# Editing a nanobody against a phage head-tail joining protein

The target is a phage head-tail joining protein.

Target sequence: MLTINAPIFDIDGSEIIDDPDQSGLSQFGRRNSRVATLDGGASVNDFGYSDADRTLDIEWRPASRGQADNVARMVKAYSRLIVSCREGCFLGAPDQFTPGENTVHLRIFVERRLDQ

Starting nanobody, numbered sequentially along the chain: QVQLQESGGGLVAAGGSLRLSCAASGNTGSIIMTGWYRQAPGKERELVASILVDGEPEYADSVKGRFTISRDNAKNTVYLAMASLKPEDTAVYYCAAMTSDLDPDRRRGYGGFDYWGQGTQVTVSS

Predicted complex (target, then binder):
Amino acid sequence: MLTINAPIFDIDGSEIIDDPDQSGLSQFGRRNSRVATLDGGASVNDFGYSDADRTLDIEWRPASRGQADNVARMVKAYSRLIVSCREGCFLGAPDQFTPGENTVHLRIFVERRLDQ
Amino acid sequence: QVQLQESGGGLVAAGGSLRLSCAASGNTGSIIMTGWYRQAPGKERELVASILVDGEPEYADSVKGRFTISRDNAKNTVYLAMASLKPEDTAVYYCAAMTSDLDPDRRRGYGGFDYWGQGTQVTVSS
């Protein structure tokens, strides 16, 4: 489950996406000996992406046309959106919103995490 | 679960000042934005100010330059400092929180704000 929220109060500024495509919600890239680890001791691996590669690709089947239209409205209205998902909570700039025949796609360039 | 408690409301003369407090308890680490809202009799609830968890504020045009929102993370408290108060600022002031919580039973938030305080009355006499 994922939420898309306006960065300020907007009575229609929240949409809930129950079953987003998970493949676009984690950063993919080449893995090597520098991949970051989560162990409780010393971390010996880190894979650095360039900062310009921090993106979220959100793909889903809209619950209604109204949901898709409202997301499109928020993309046009705001230079930044808040995305909450299992991977974290992110503030980012919408780059592309592409309505397809069965699914929609929203690309977010992440500015920063809000969940630390 | 997050609980919010407002305080600091009261009666003040026009041109006066008040400071509202919003104390959060429960799962406060999930809070990503806190807002102050107000509702005057017969009117819709409206945004006054909001603040992101990292301290970035926003204000309604009607209060810019007069009100200041701030956050004390150590106390889990958000403040609204109100100066140059006018009779039209008279309302019940509510604190509300948006969280990173993905609980499907919490989908019905007012613009994504799922947790609300009980409100505190501010009355500005002419």
């Amino acid at each position: 489950m994922l939420t898309i929220n306006a960065p300020i109060f907007d009575i229609d500024g929240s949409e809930i996406i129950d079953d987003p495509d998970q493949s676009g919600l984690s950063q993919f890239g080449r893995r090597n000996s520098r991949v970051a680890t989560l162990d409780g001791g010393a971390s010996v691996n880190d894979f650095g992406y360039s900062d310009a590669d921090r993106t979220l690709d959100i793909e889903w089947r809209p619950a209604s046309r109204g949901q898709a239209d409202n997301v499109a409205r928020m993309v046009k209205a705001y230079s930044r959106l808040i995305v909450s998902c299992r991977e974290g909570c992110f503030l980012g700039a919408p780059d592309q919103f592409t309505p397809g025949e069965n699914t929609v796609h929203l690309r977010i360039f992440v500015e920063r995490r809000l969940d630390q | 679960q997050v609980q919010l408690q407002e305080s600091g409301g009261g009666l003040v003369a026009a041109g006066g000042s008040l400071r509202l407090s919003c104390a959060a308890s429960g799962n406060t680490g999930s809070i990503i934005m806190t807002g102050w809202y107000r509702q005057a009799p017969g009117k819709e609830r409206e945004l006054v100010a909001s603040i992101l968890v990292d301290g970035e504020p926003e204000y309604a045009d009607s209060v810019k330059g007069r009100f200041t929102i701030s956050r004390d993370n150590a106390k889990n408290t958000v403040y609204l400092a109100m100066a140059s108060l006018k009779p039209e600022d008279t309302a019940v002031y509510y604190c509300a929180a948006m969280t990173s919580d993905l609980d499907p039973d919490r989908r019905r938030g007012y613009g994504g704000f799922d947790y609300w305080g009980q409100g505190t009355q501010v009355t500005v006499s002419s």

All structures and binding effects described here are computed predictions rather than laboratory measurements.

1. The first candidate makes the edit L102->E in the nanobody's CDR3, where the leucine rests against target residues M1, S84 and C85. The edit is predicted to weaken binding, so the starting design remains the incumbent, the best design so far. Of those partners, the glutamate keeps only M1. A carboxylate is costly to remove from water and probably suits this patch less well than a hydrocarbon side chain.

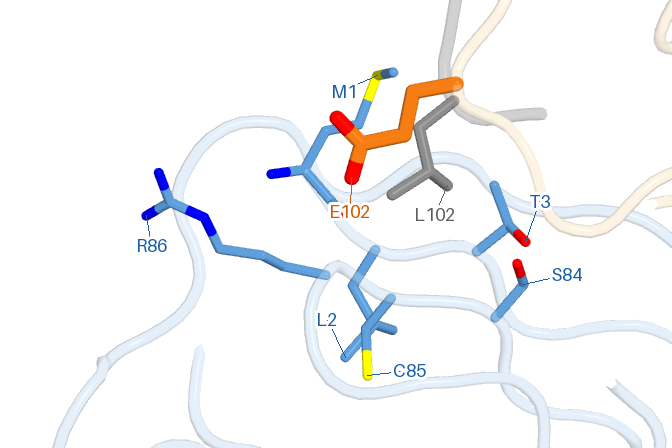
L102->E beside target M1, S84 and C85, with the old side chain in gray, the new one in orange and target residues in blue. These views use one predicted model apiece and draw its polar contacts as dashes; the discussion ignores those that don't recur across predictions.

2. This candidate combines M33->L in CDR1 with R107->H in CDR3. The methionine lies against target P7, and the arginine grazes target I16. Together the edits are expected to enhance affinity, and both pass into the new incumbent. L33 only brushes P7, while H107 has no lasting contact with the target. The contacts do not explain the gain, and neither edit can be credited alone.

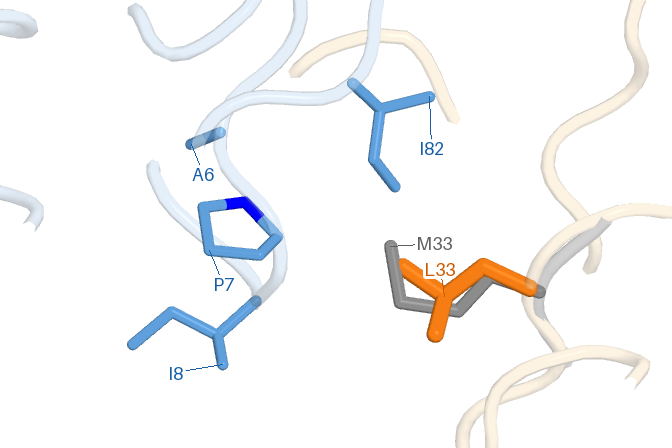
M33->L beside target A6, P7, I8 and I82.

3. M98->N replaces a CDR3 methionine that lies against target N5. The prediction is much weaker binding, and M98 stays. The candidate cannot be placed reliably on the target, so its contacts are unknown. Asparagine is shorter and more polar than methionine and probably cannot fill the same space.

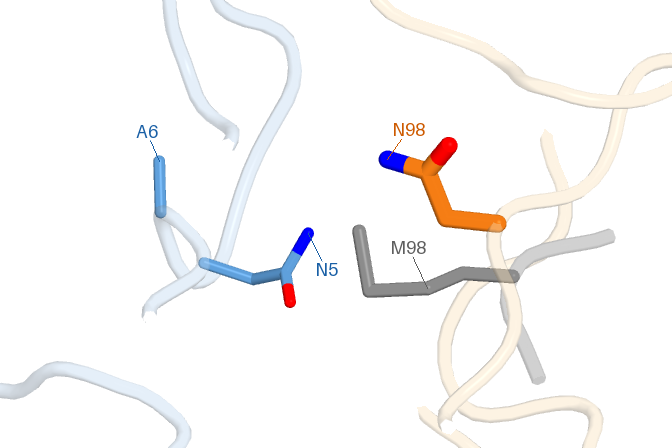
M98->N beside target N5 and A6.

4. Two CDR3 edits come together, R108->F and F113->E. R108 has no persistent target partner, whereas F113 sits against target F9. The pair is expected to reduce affinity greatly and is discarded. No dependable model of the complex emerges. Replacing an aromatic contact with a charge beside F9 is a plausible cause, although the edit at 108 may contribute.

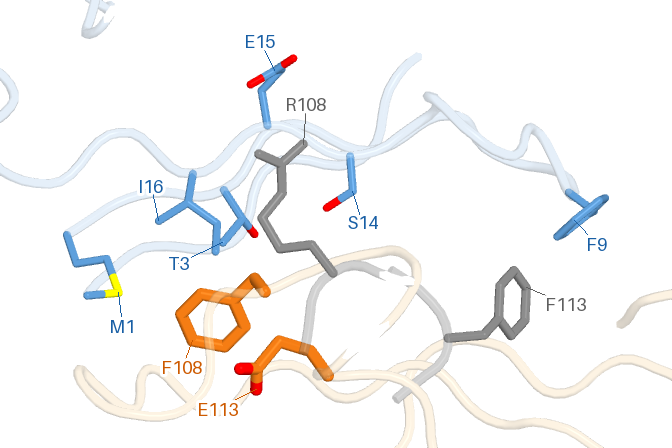
R108->F and F113->E, overlaid on the earlier design's pose, with target F9, S14 and I16.

5. L33->Y in CDR1 is paired with D54->E in CDR2. The leucine lightly touches target P7, and the aspartate forms a salt bridge with target R112. Predicted binding weakens sharply, and the incumbent stands. The candidate's position on the target is uncertain. Tyrosine may be too bulky beside P7, or the extra methylene of glutamate may misalign the salt bridge despite preserving the charge.

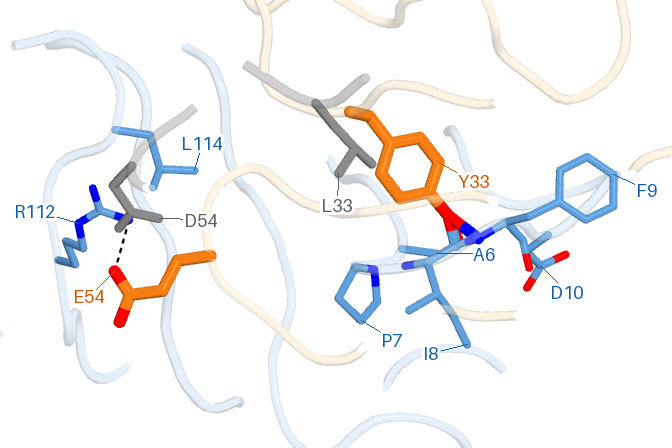
L33->Y and D54->E with target P7, I8, R112 and L114.

6. The next candidate carries L52->M in CDR2 and G111->I in CDR3. L52 has glancing contacts with target I82, L91, R112 and L114, while G111 skims target F9, D10, I11, G13 and S14. A large loss of affinity is expected, so neither edit is kept. The modelling yields no trustworthy bound arrangement. Glycine fits tight spaces and unusual backbone turns, which makes the branched isoleucine a reasonable suspect, though its effect is not isolated.

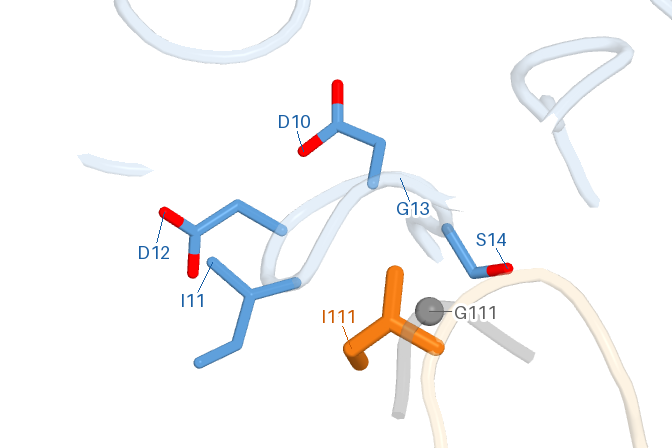
G111->I beside target D10, I11, G13 and S14.

7. S50->K alters a CDR2 serine that grazes target I8, and L102->D alters the leucine lying against target M1, S84 and C85. The combination is predicted to weaken binding severely and is set aside. Its contacts cannot be assigned with confidence. Aspartate probably shares the drawback of glutamate in candidate 1, and a long, charged lysine near I8 may add a penalty of its own.

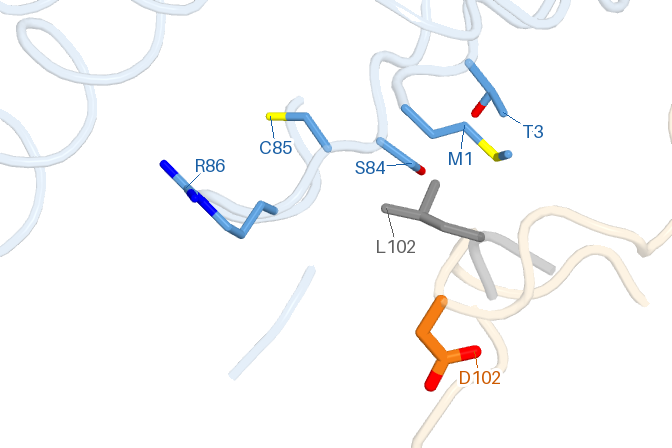
L102->D, overlaid on the earlier design's pose, beside target M1, S84 and C85.

8. Here the edits are L52->A and G111->V. The leucine lightly meets the target surface around L91 and L114, and the glycine lies close to the target stretch from F9 to S14. Expected affinity falls far below that of the incumbent, which is retained. No reliable complex is obtained. As in candidate 6, a branched residue may not fit at 111, but both candidates also change 52, so the cause remains open.

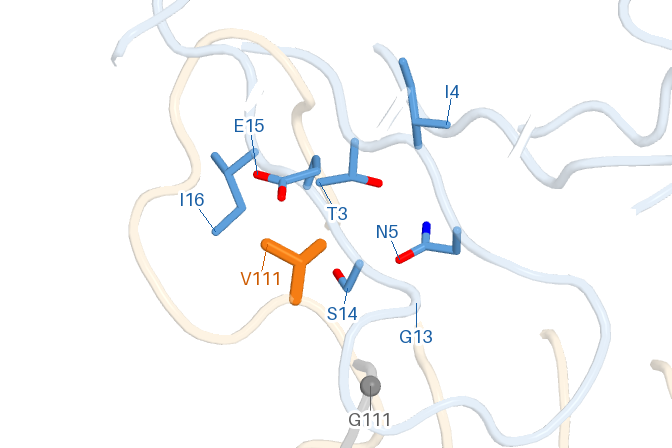
G111->V beside target N5, G13, S14 and I16.

9. S100->N changes a CDR3 serine in contact with target C89. This edit is predicted to strengthen binding, and the candidate becomes the incumbent. N100 still meets C89. Elsewhere, nanobody L33 settles against target P7, and framework Y37 gains a hydrogen bond to the backbone of target F9. The slightly larger polar side chain may help by adjusting how the whole nanobody sits.

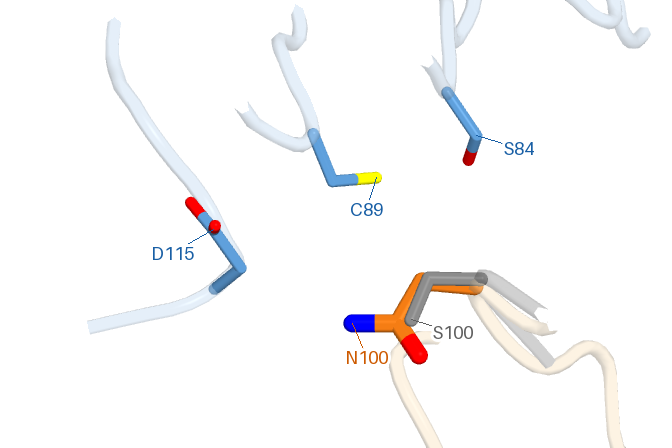
S100->N beside target S84, C89 and D115.

10. N100->L exchanges that asparagine, next to target C89, for a nonpolar residue of similar size. The exchange is expected to reduce affinity greatly, and N100 is retained. The leucine touches both C89 and D115 on the target. It may shield the D115 carboxylate from water without offering a hydrogen bond, which would make the added contact a liability.

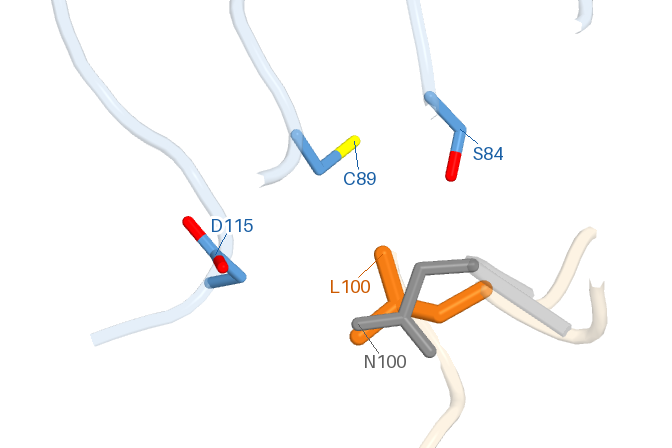
N100->L beside target S84, C89 and D115.

11. L52->Q is combined with T99->R in CDR3. In the incumbent, L52 leans on target L114, and T99 makes no sustained contact with the target. Much weaker binding is predicted, and both edits are dropped. The bound arrangement is unresolved. Glutamine may be too polar for L114, or the large arginine may disturb the shape of CDR3.

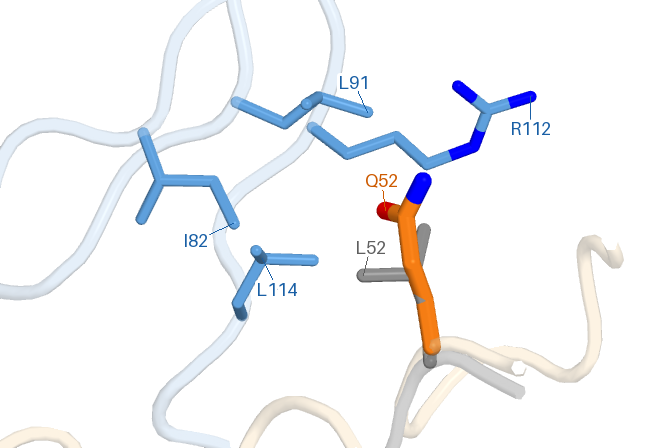
L52->Q beside target I82, L91, R112 and L114.

12. This candidate joins E58->S in CDR2 to L102->F. The glutamate just reaches target I8, and the leucine covers target M1, S84 and C85. The edits are expected to reduce affinity, leaving the incumbent in place. S58 still grazes I8, while F102 keeps the leucine's partners and adds target T3. These contacts do not account for the loss, which could reflect an awkward fit of the ring or the missing charge at 58.

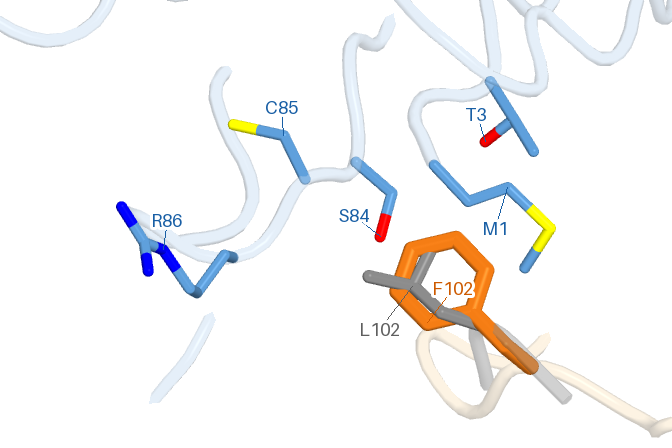
L102->F beside target M1, T3, S84 and C85.

13. L33->F puts an aromatic ring in place of the leucine resting on target P7. The edit is predicted to weaken binding drastically, so L33 stays. The candidate finds no well-defined position on the target. Taken with the tyrosine in candidate 5, this suggests that the space beside P7 accepts an aliphatic chain, such as methionine or leucine, but not a rigid ring.

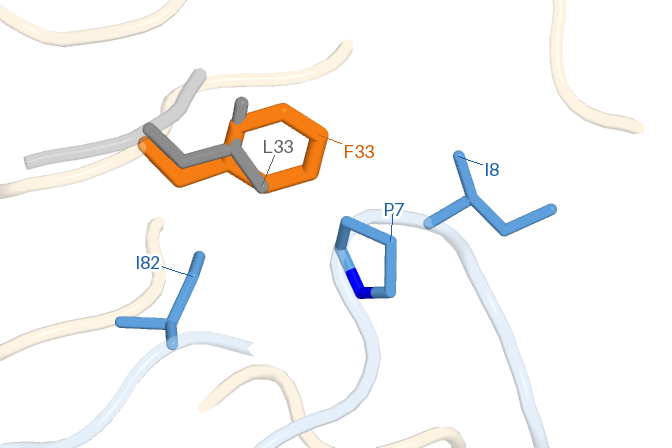
L33->F beside target P7, I8 and I82.

14. R108->L replaces an arginine that, in the present incumbent, lies along target I16. Lower affinity is expected, and the edit is not adopted. L108 contacts target S14 and I16, and nanobody Y110 gains contact with target I11. The added packing does not explain the decline. Arginine may simply suit a partly exposed position better than a hydrophobic residue does.

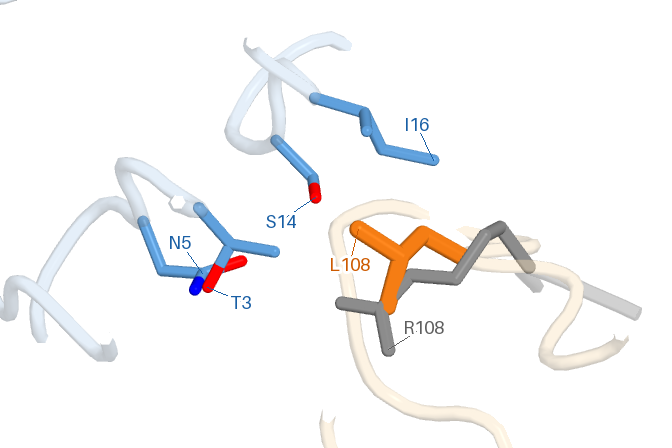
R108->L beside target T3, N5, S14 and I16.

15. T28->V in CDR1 accompanies L52->Y. The threonine has no stable target contact, and the leucine rests on target L114. The pair is predicted to strengthen binding, and both edits enter the incumbent. V28 still lacks a steady partner, while Y52 spans target L91 and L114. Nanobody E58 gains a salt bridge with target R80, and nanobody E56 and M98 gain packing against target R112 and I82, respectively. Fuller coverage of the hydrophobic patch by tyrosine is a plausible explanation, although the two edits are not tested separately.

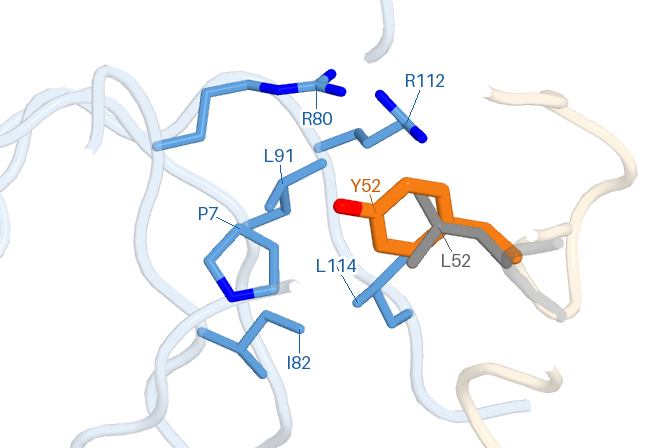
L52->Y beside target R80, I82, L91, R112 and L114.

16. E56->L in CDR2 is made together with N100->T. E56 forms salt bridges with target R80 and R112 and also lies against the latter, while N100 touches target C89. This candidate is expected to have lower affinity and is not carried forward. L56 still touches R112 but cannot form either bridge, and nanobody D54 loses its packing against that arginine. T100 keeps the C89 contact. Lost charge pairing is a likely cause, though the branched threonine may also matter.

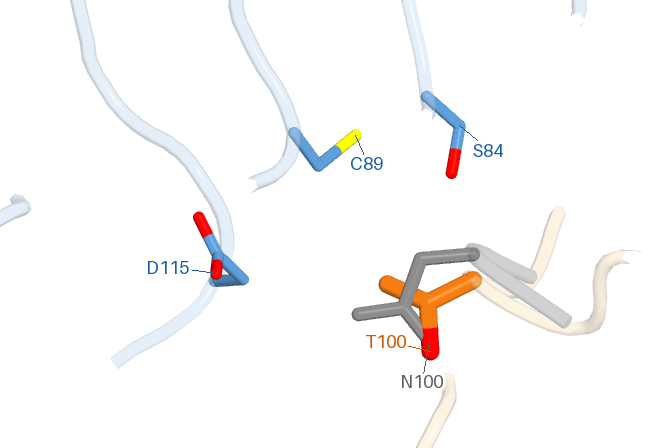
N100->T beside target S84, C89 and D115.

17. E58->N substitutes a shorter, neutral amide for the glutamate that now pairs with target R80. The edit is predicted to weaken binding, and the incumbent keeps E58. N58 makes no lasting target contact, and nanobody F113 loses its contact with target P7. Meanwhile, nanobody I32 and Y110 meet target I82 and I11, respectively, and nanobody G111 forms a backbone-to-backbone hydrogen bond with target D10. These gains apparently do not make up for the salt bridge.

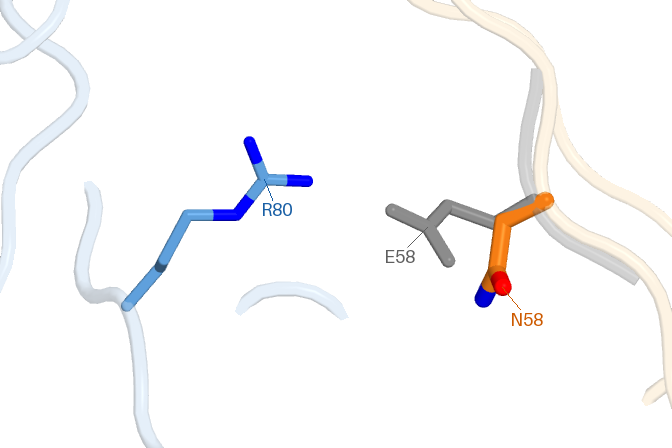
E58->N beside target R80.

The best design overall is candidate 15, which carries T28->V, M33->L, L52->Y, S100->N and R107->H. Together these edits are predicted to strengthen binding greatly over the starting nanobody, and the interface is modelled with confidence.

Final sequence: QVQLQESGGGLVAAGGSLRLSCAASGNVGSIILTGWYRQAPGKERELVASIYVDGEPEYADSVKGRFTISRDNAKNTVYLAMASLKPEDTAVYYCAAMTNDLDPDRHRGYGGFDYWGQGTQVTVSS

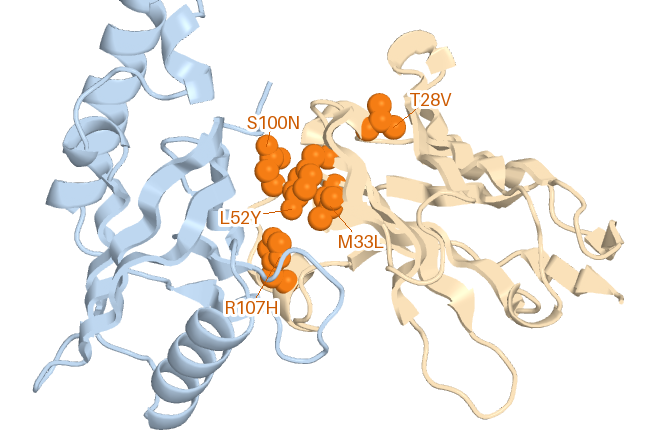
The whole final complex, with the target in pale blue, the nanobody in pale orange and the side chains that differ from the start as orange spheres.

The predictions favor a binder that covers this target's nonpolar patches with well-sized side chains and meets its arginines with acids. The target loop from P7 to F9 is held by nanobody L33, Y37, L47, F113 and W116, with Y37 also hydrogen bonding to its backbone. Nanobody I32, Y52 and V53 gather around target L114, and the tyrosine extends to target L91. Nearby, the nanobody's acidic D54, E56 and E58 form salt bridges to the target's R80 and R112 pair. In CDR3, the favored residues are a long, nonpolar methionine at 98 against target N5 and I82, a compact, polar asparagine at 100 against target C89, and leucine at 102 against target S84 and C85.

Among single edits to the nanobody, the predictions disfavor an aromatic ring at 33, a short polar residue at 98, leucine at 100 or 108, an acid at 102 and loss of the acid at 58. They also lean toward keeping S50, D54, E56, T99, G111 and F113, although that evidence comes only from paired edits. Extra contacts alone are a poor guide: the predictions favor those whose size, polarity and charge match the local target surface.